Designing a minibinder against a DUF4376 domain-containing protein

The site on this DUF4376 domain-containing protein from Novosphingobium poses a problem of mixed chemistry. Its strands carry hydrophobic side chains alongside charged ones, and its loops present acids and backbone polar groups. A helical binder has to cover the nonpolar surface without depriving the polar groups of partners. All structures and binding outcomes described here come from computational prediction rather than measurement.

The target sequence is: MAHIFHIEREGHGGDPQPISLPEWTEVVARVEGVRMAHGDACAINPLTEDRIVIPNRGGDVELFRPDCQQWMRALWWTPEGTVRFAAPATDEDPVVQTAKVLAAQLEARVVDDDGRVYN

The starting design, a minibinder of 83 residues, is: MKELTAKEAMDKAYKLVFEEAKNPKERKENAKYVLEELRDFLSDEKYKALMELVDAPVDSKKDLLLILQFMQIAARLLDEEEQ

Modelled complex:
């Protein structure tokens, strides 16, 4: 099991076909259960209020999680033109299913960091 | 022998937290154990912050959220360290 999954796109010869930030933004607006995140990614200890902050350089996306009825930061776009998300507990996790939908609209693939394809 | 790459440690983490743990309390305990396996791959600052997150007092209704935040943040921090 890998720790990072990717949405990435390749041409016929295997050359990278980067996903642009405008392209990513447009697809996220069309897919149910995801939305563009505003502000930096943040996790807060509920007692100490200490924060872990990861800068949003553009393209962070929240996923709605039905099990806790909350939007959670889940996917992030990189300037290299890929989208990344943390490996889920199971292949049945909403993030994988939603990532497949996003990838299909981008003519892209969901791949783990071992090279396994999830389509 | 003995030394895991960051990827191998995170793969082990995934199994212990999500496949082997039977309940929210055990999942949290396994996450703390895993953070020790990740210790050498994290700065002191990131390790302390992740330990404070995973060690926060549990409310059984919040336990899933805390573990998901821990795994997601840890994975993203490790990914950034590899850049």
């Amino acid at each position: 099991m890998a720790h990072i999954f990717h949405i990435e796109r390749e041409g016929h010869g295997g050359d990278p076909q980067p996903i642009s930030l405008p392209e990513w933004t447009e697809v996220v607006a069309r897919v149910e259960g995801v939305r563009m995140a505003h502000g930096d990614a943040c996790a807060i200890n509920p007692l100490t209020e200490d924060r872990i902050v990861i800068p949003n350089r553009g393209g962070d996306v929240e996923l709605f999680r039905p099990d806790c009825q909350q939007w959670m930061r889940a996917l992030w776009w990189t300037p290299e033109g890929t989208v990344r998300f943390a490996a889920p507990a199971t292949d049945e996790d909403p993030v994988v299913q939603t990532a497949k939908v996003l990838a299909a609209q981008l003519e892209a693939r969901v791949v783990d960091d071992d090279g396994r394809v999830y389509n | 022998m003995k030394e895991l790459t960051a990827k191998e440690a995170m793969d082990k983490a995934y199994k212990l937290v999500f496949e082997e743990a039977k309940n929210p309390k055990e999942r949290k305990e396994n996450a703390k154990y895993v953070l020790e396996e990740l210790r050498d791959f994290l700065s002191d600052e990131k390790y302390k912050a992740l330990m404070e997150l995973v060690d926060a007092p549990v409310d059984s209704k919040k336990d899933l959220l805390l573990i998901l935040q821990f795994m997601q943040i840890a994975a993203r921090l490790l990914d950034e360290e590899e850049q």

In the starting model, helix 1 of the binder meets the target's N-terminus and the loop around A89, helix 3 lies by target I52, and helix 4 runs across the strands. Each mutant is built from and compared with the best design so far, called the incumbent. Changes always refer to binder residues.

(1) D79E is predicted to be harmful. In helix 4, D79 rests against target I4 and forms a salt bridge with target R84, whereas the mutant cannot be placed on the target with confidence. Glutamate keeps the charge but adds a methylene, which suggests that the reach of the acid matters. The starting design remains the incumbent.

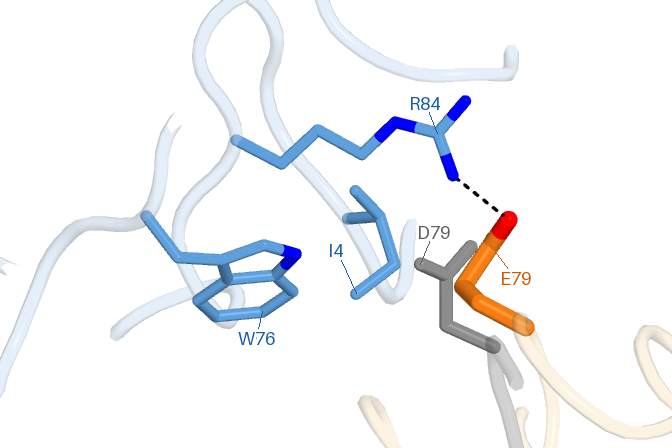
D79E near target I4, W76 and R84, with the old side chain in gray, the new one in orange and target residues in blue. Dashes in these pictures mark polar contacts in a single prediction; a bond that most other predictions lack is treated as absent in the text.

(2) Y14I/F18I/L65F underperforms in silico and is dropped. On helix 1, Y14 touches target M1, P88 and A89 and hydrogen bonds to the backbone of the last two, while F18 covers A89. On helix 4, L65 meets target M72. Two rings give way to shorter branched chains and a new ring appears elsewhere, but no reliable complex emerges to show which change is responsible.

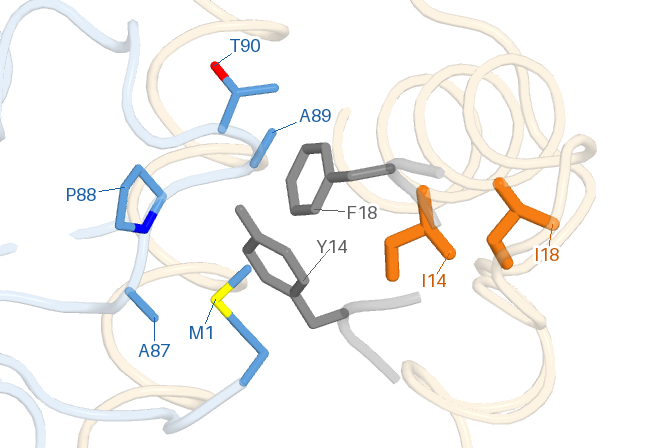
Y14I and F18I, superposed on the earlier design's pose, beside target M1 and A87 to T90.

(3) The predicted effect of R76Y is negative, so arginine stays. From helix 4, R76 lays its chain against target I54 and W76 and pairs its charge with target D60. Tyrosine could supply nonpolar surface but not the salt bridge, which may be why the binding mode becomes uncertain.

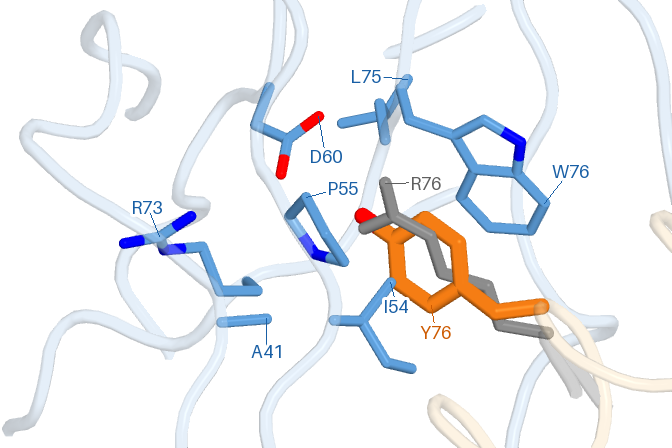
R76Y among target I54, D60, R73 and W76.

(4) Y14I alone is less likely to bind, by the model, and is discarded. Isoleucine has neither tyrosine's length nor a polar tip to offer the backbone of target P88 and A89, and the mutant finds no dependable placement. This change is therefore damaging even without its companions from mutant 2.

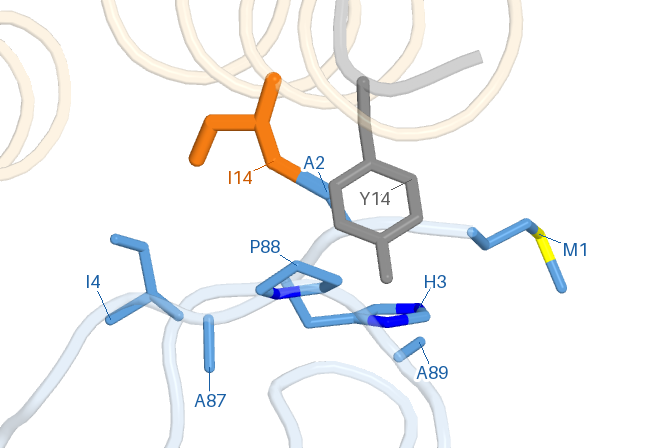
Y14I between target M1 to I4 and A87 to A89.

(5) Y14L/R76M/D79L is predicted to be harmful and goes no further. These nonpolar side chains can reproduce neither the tyrosine's hydrogen bonds nor the salt bridges to target D60 and R84. No trustworthy pose results, plausibly because hydrophobic surface cannot replace those pairings, though the individual costs are unknown.

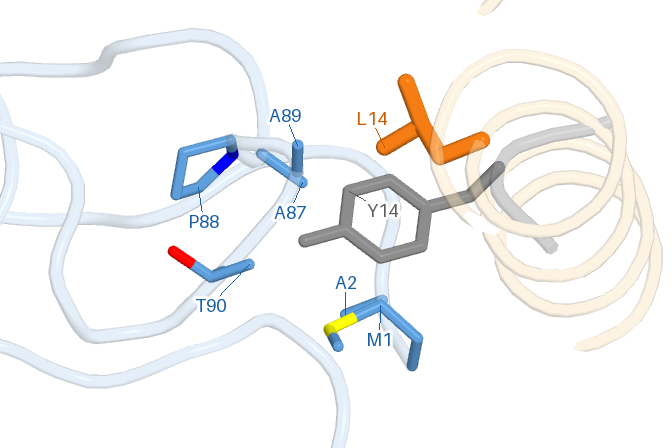
Y14L, overlaid on the earlier design's pose, near target M1, P88 and A89.

(6) E82F underperforms in silico, leaving the incumbent in place. E82 lies at the end of helix 4 and has no persistent contact with the target, yet the mutant's docking is uncertain. The contacts do not explain this result.

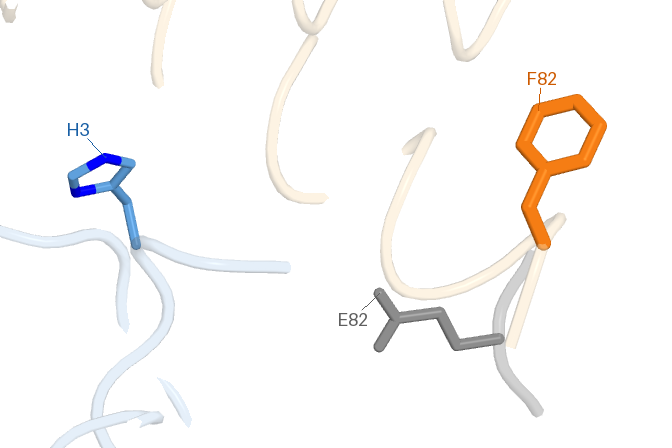
E82F shown with target H3.

(7) For L50Y the predicted effect is negative, and leucine is retained. L50, in helix 3, makes a hydrophobic contact with target I52. A larger, flatter side chain bearing a hydroxyl may fit poorly there, although the model offers no settled arrangement in which to check.

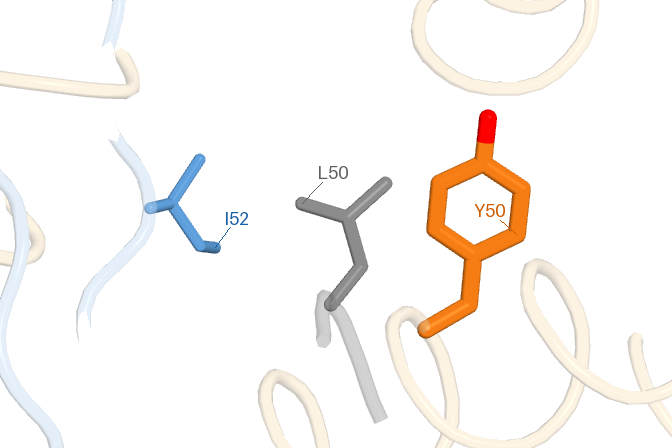
L50Y, placed on the earlier design's pose, next to target I52.

(8) K7E/L50A/E82R is less likely to bind, by the model, and is set aside. K7 of helix 1 touches target H3 and D113 and forms a salt bridge with D114, so glutamate would bring like charges together. Alanine at 50 offers less surface to target I52, and position 82 has no steady contact to lose. With the complex unresolved, the charge reversal at 7 is only a suspect.

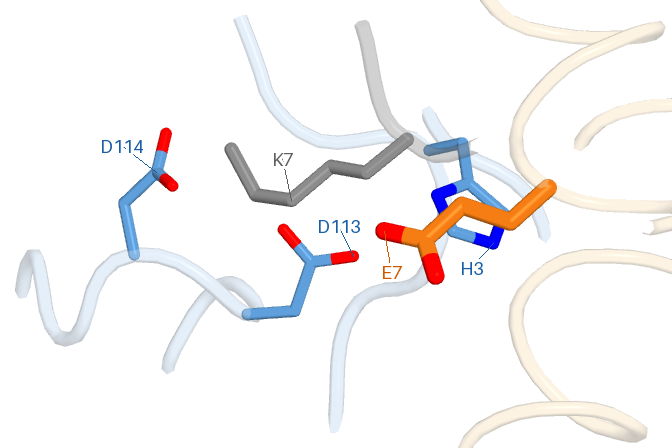
K7E, superposed on the earlier design's pose, with target H3, D113 and D114.

(9) M10T/F18W/D79K is predicted to be harmful, and the starting design stands. Threonine shortens the helix 1 side chain that meets target H3, tryptophan enlarges the ring over target A89, and lysine replaces the acid facing target R84. Repulsion from that arginine is a reasonable guess, but the changes are confounded and the pose is unreliable.

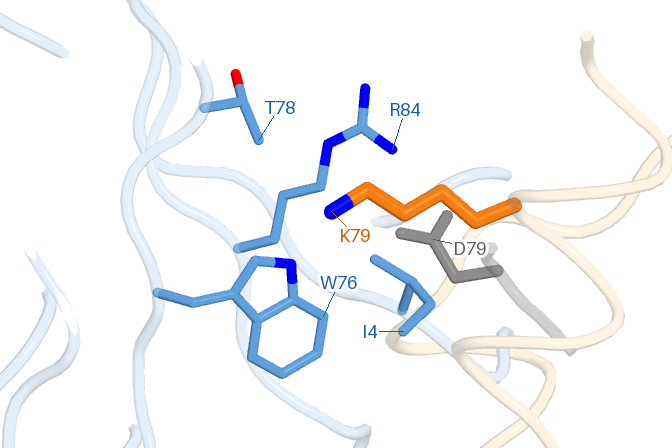
D79K, overlaid on the earlier design's pose, near target I4, W76 and R84.

(10) E52S/L65A/I73F outperforms the incumbent in silico by a wide margin and replaces it. In helix 3, E52 sits close to the like charge of target D50. Serine removes that charge, keeps the backbone hydrogen bond to target N45 and adds hydrogen bonds to N45, T48 and D50. In helix 4, F73 keeps the isoleucine's contacts with target A43, I52 and I54 and extends to A41 and C42, whose small side chains presumably leave room for a ring. A65 touches target C68 as well as M72.

Helix 1 also adjusts: D11 and Y14 gain hydrogen bonds to the backbone of target M1 and A87, respectively, D11 no longer lies near target D114, and K7 loses its packing against target H3 and D113. The credit belongs to the three changes jointly.

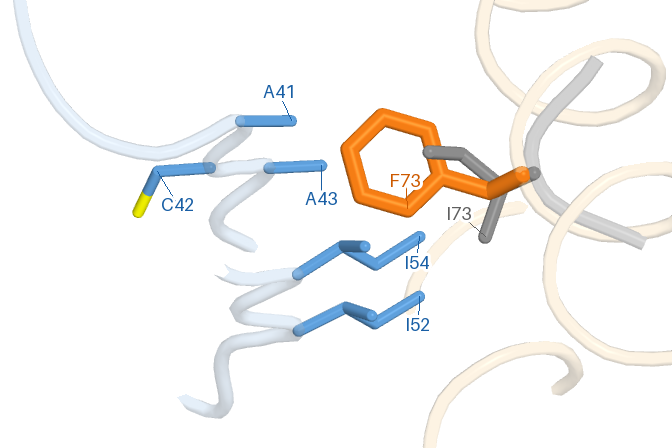
I73F with target A41, C42, A43, I52 and I54.

(11) Y14R is predicted to be helpful and enters the incumbent. Tyrosine's hydrogen bond to target A87 and its contacts with A87 and P88 disappear, while arginine still touches A89 and binder F18 now reaches target T90. The contacts alone hardly explain the gain. Given the result with isoleucine, albeit in an earlier background, the position may prefer a long side chain with a polar end.

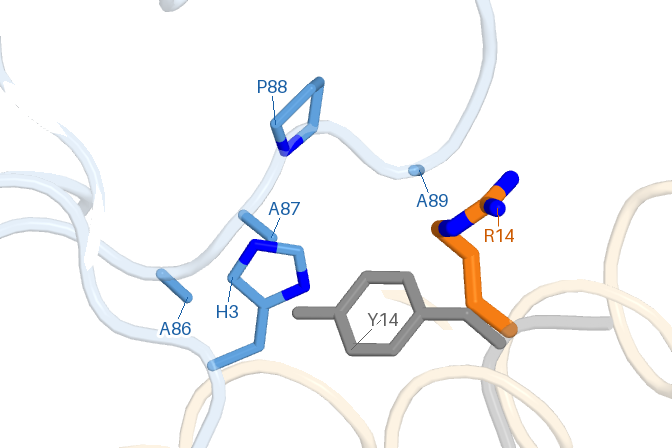
Y14R beside target H3 and A86 to A89.

(12) L68Y is predicted to be harmless but brings no advantage, so it is not adopted. On helix 4, tyrosine keeps leucine's contacts with target R65 and M72, reaches D67 and C68, and hydrogen bonds to D67. Binder Q72 gains a contact with target W76, while F18 loses target T90. A larger contact surface need not mean a better prediction.

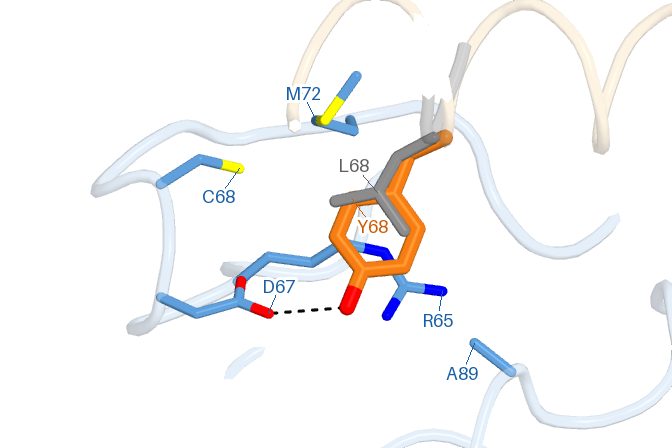
L68Y among target R65, D67, C68 and M72.

(13) The predicted effect of L50W/A65L/L77N is strongly negative, and the mutant is rejected. It puts a bulky ring where L50 meets target I52, restores leucine where A65 meets target C68 and M72, and makes polar the helix 4 residue covering target I54. No credible pose survives. Crowding and lost hydrophobic contact are both possible causes.

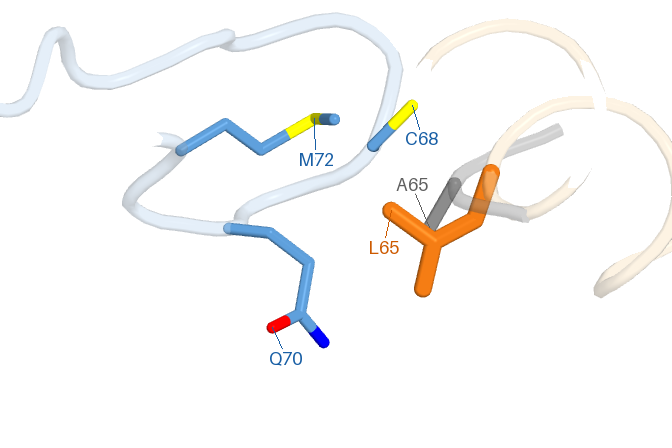
A65L with target C68, Q70 and M72.

(14) F73W is far less likely to bind, by the model, so phenylalanine stays. Tryptophan touches the same target residues, A41 to A43, I52 and I54. However, binder L50 loses target I52, and binder S52 loses its hydrogen bond and packing with target D50. The larger ring appears to push helix 3 out of position, implying a size limit on this patch.

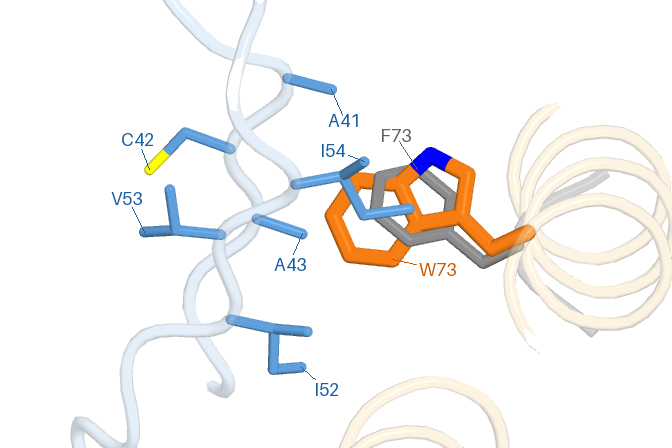
F73W against target A41 to A43 and I52 to I54.

(15) S52N/L64N/Q69K underperforms severely in silico and is abandoned. N52 still bonds to target D50 and, through its backbone, to N45, but lacks serine's additional hydrogen bond to N45. In helix 4, N64 gives up leucine's contact with target D67, while K69 meets target A43 as glutamine does, now carrying a charge. Binder Q72 also loses a hydrogen bond to the backbone of target R73. Any of these differences could contribute.

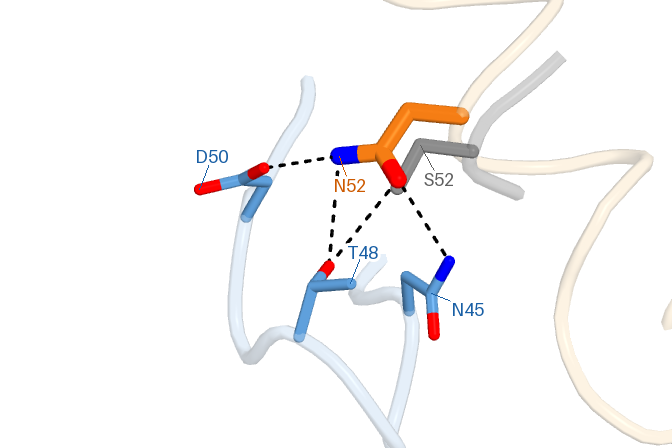
S52N near target N45, T48 and D50.

(16) R14Q/P57V/L68V is predicted to be very harmful and is not kept. Q14 trades arginine's contact with target A89 for a hydrogen bond to the A87 backbone, and binder F18 loses target T90. In the loop before helix 4, valine gives up proline's contacts with target P46 and L47, although binder A56 picks up P46. V68 still meets target R65 and M72. Losing proline's rigidity and packing may matter, but that change is not tested alone.

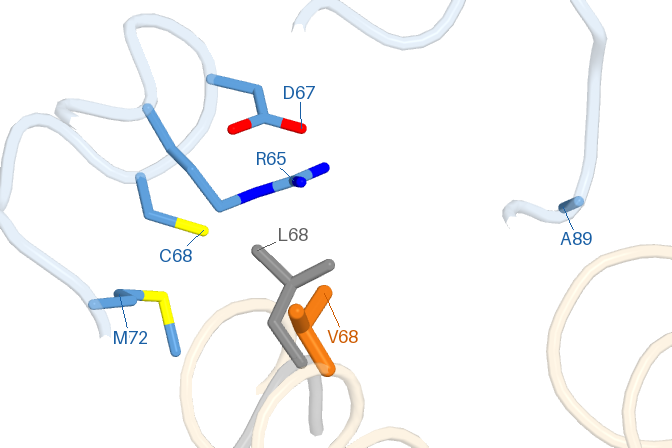
L68V with target R65, D67, C68 and M72.

(17) A49G outperforms the incumbent in silico and is carried forward. The helix 3 alanine lies against target I52, which glycine only grazes. Removing a methyl group might let the helix settle more comfortably, but glycine usually destabilizes helices, and the contacts show no clear reason for the gain.

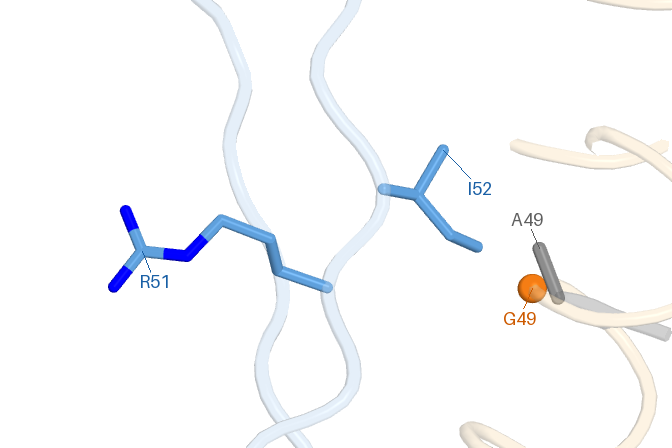
A49G next to target R51 and I52.

The best design overall is Y14R/A49G/E52S/L65A/I73F, which is far more likely to bind than the start, by the model, and has a confidently predicted interface.

Its sequence is: MKELTAKEAMDKARKLVFEEAKNPKERKENAKYVLEELRDFLSDEKYKGLMSLVDAPVDSKKDLALILQFMQFAARLLDEEEQ

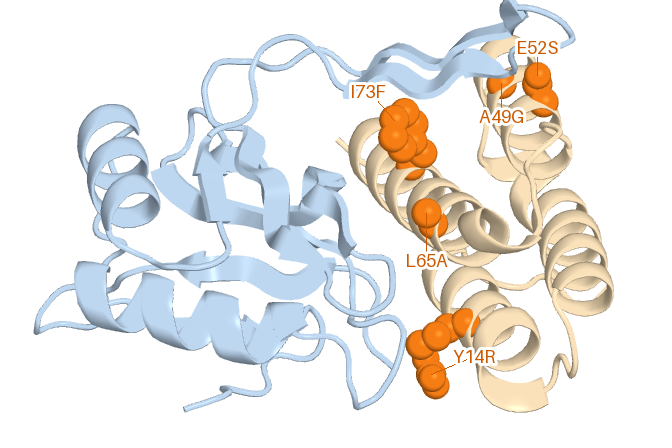
The final complex, with the target in pale blue, the binder in pale orange and side chains that differ from the start as orange spheres.

The predictions favor a hydrophobic center of limited bulk. Binder F73 covers target A41 to A43, I52 and I54, flanked by leucines at 50, 53 and 77. Tryptophan at 73 and tyrosine at 50 are best avoided. Small residues feature at binder positions 49, 52 and 65: glycine beside target I52, serine bonding to target N45, T48 and D50, and alanine against target C68, though only the glycine is tested in isolation. Binder P57 covers target P46 and L47, and position 68 accepts leucine or tyrosine.

Around this center, the predictions favor matched charges, with binder R76 facing target D60, a short acid at 79 facing target R84 and, on weaker evidence, K7 facing target D113 and D114. At the target's A89 loop, the model prefers arginine at binder position 14, accompanied by F18, and disfavors isoleucine at 14. Replacing these charged and polar side chains with nonpolar ones brings no predicted benefit in any mutant tried.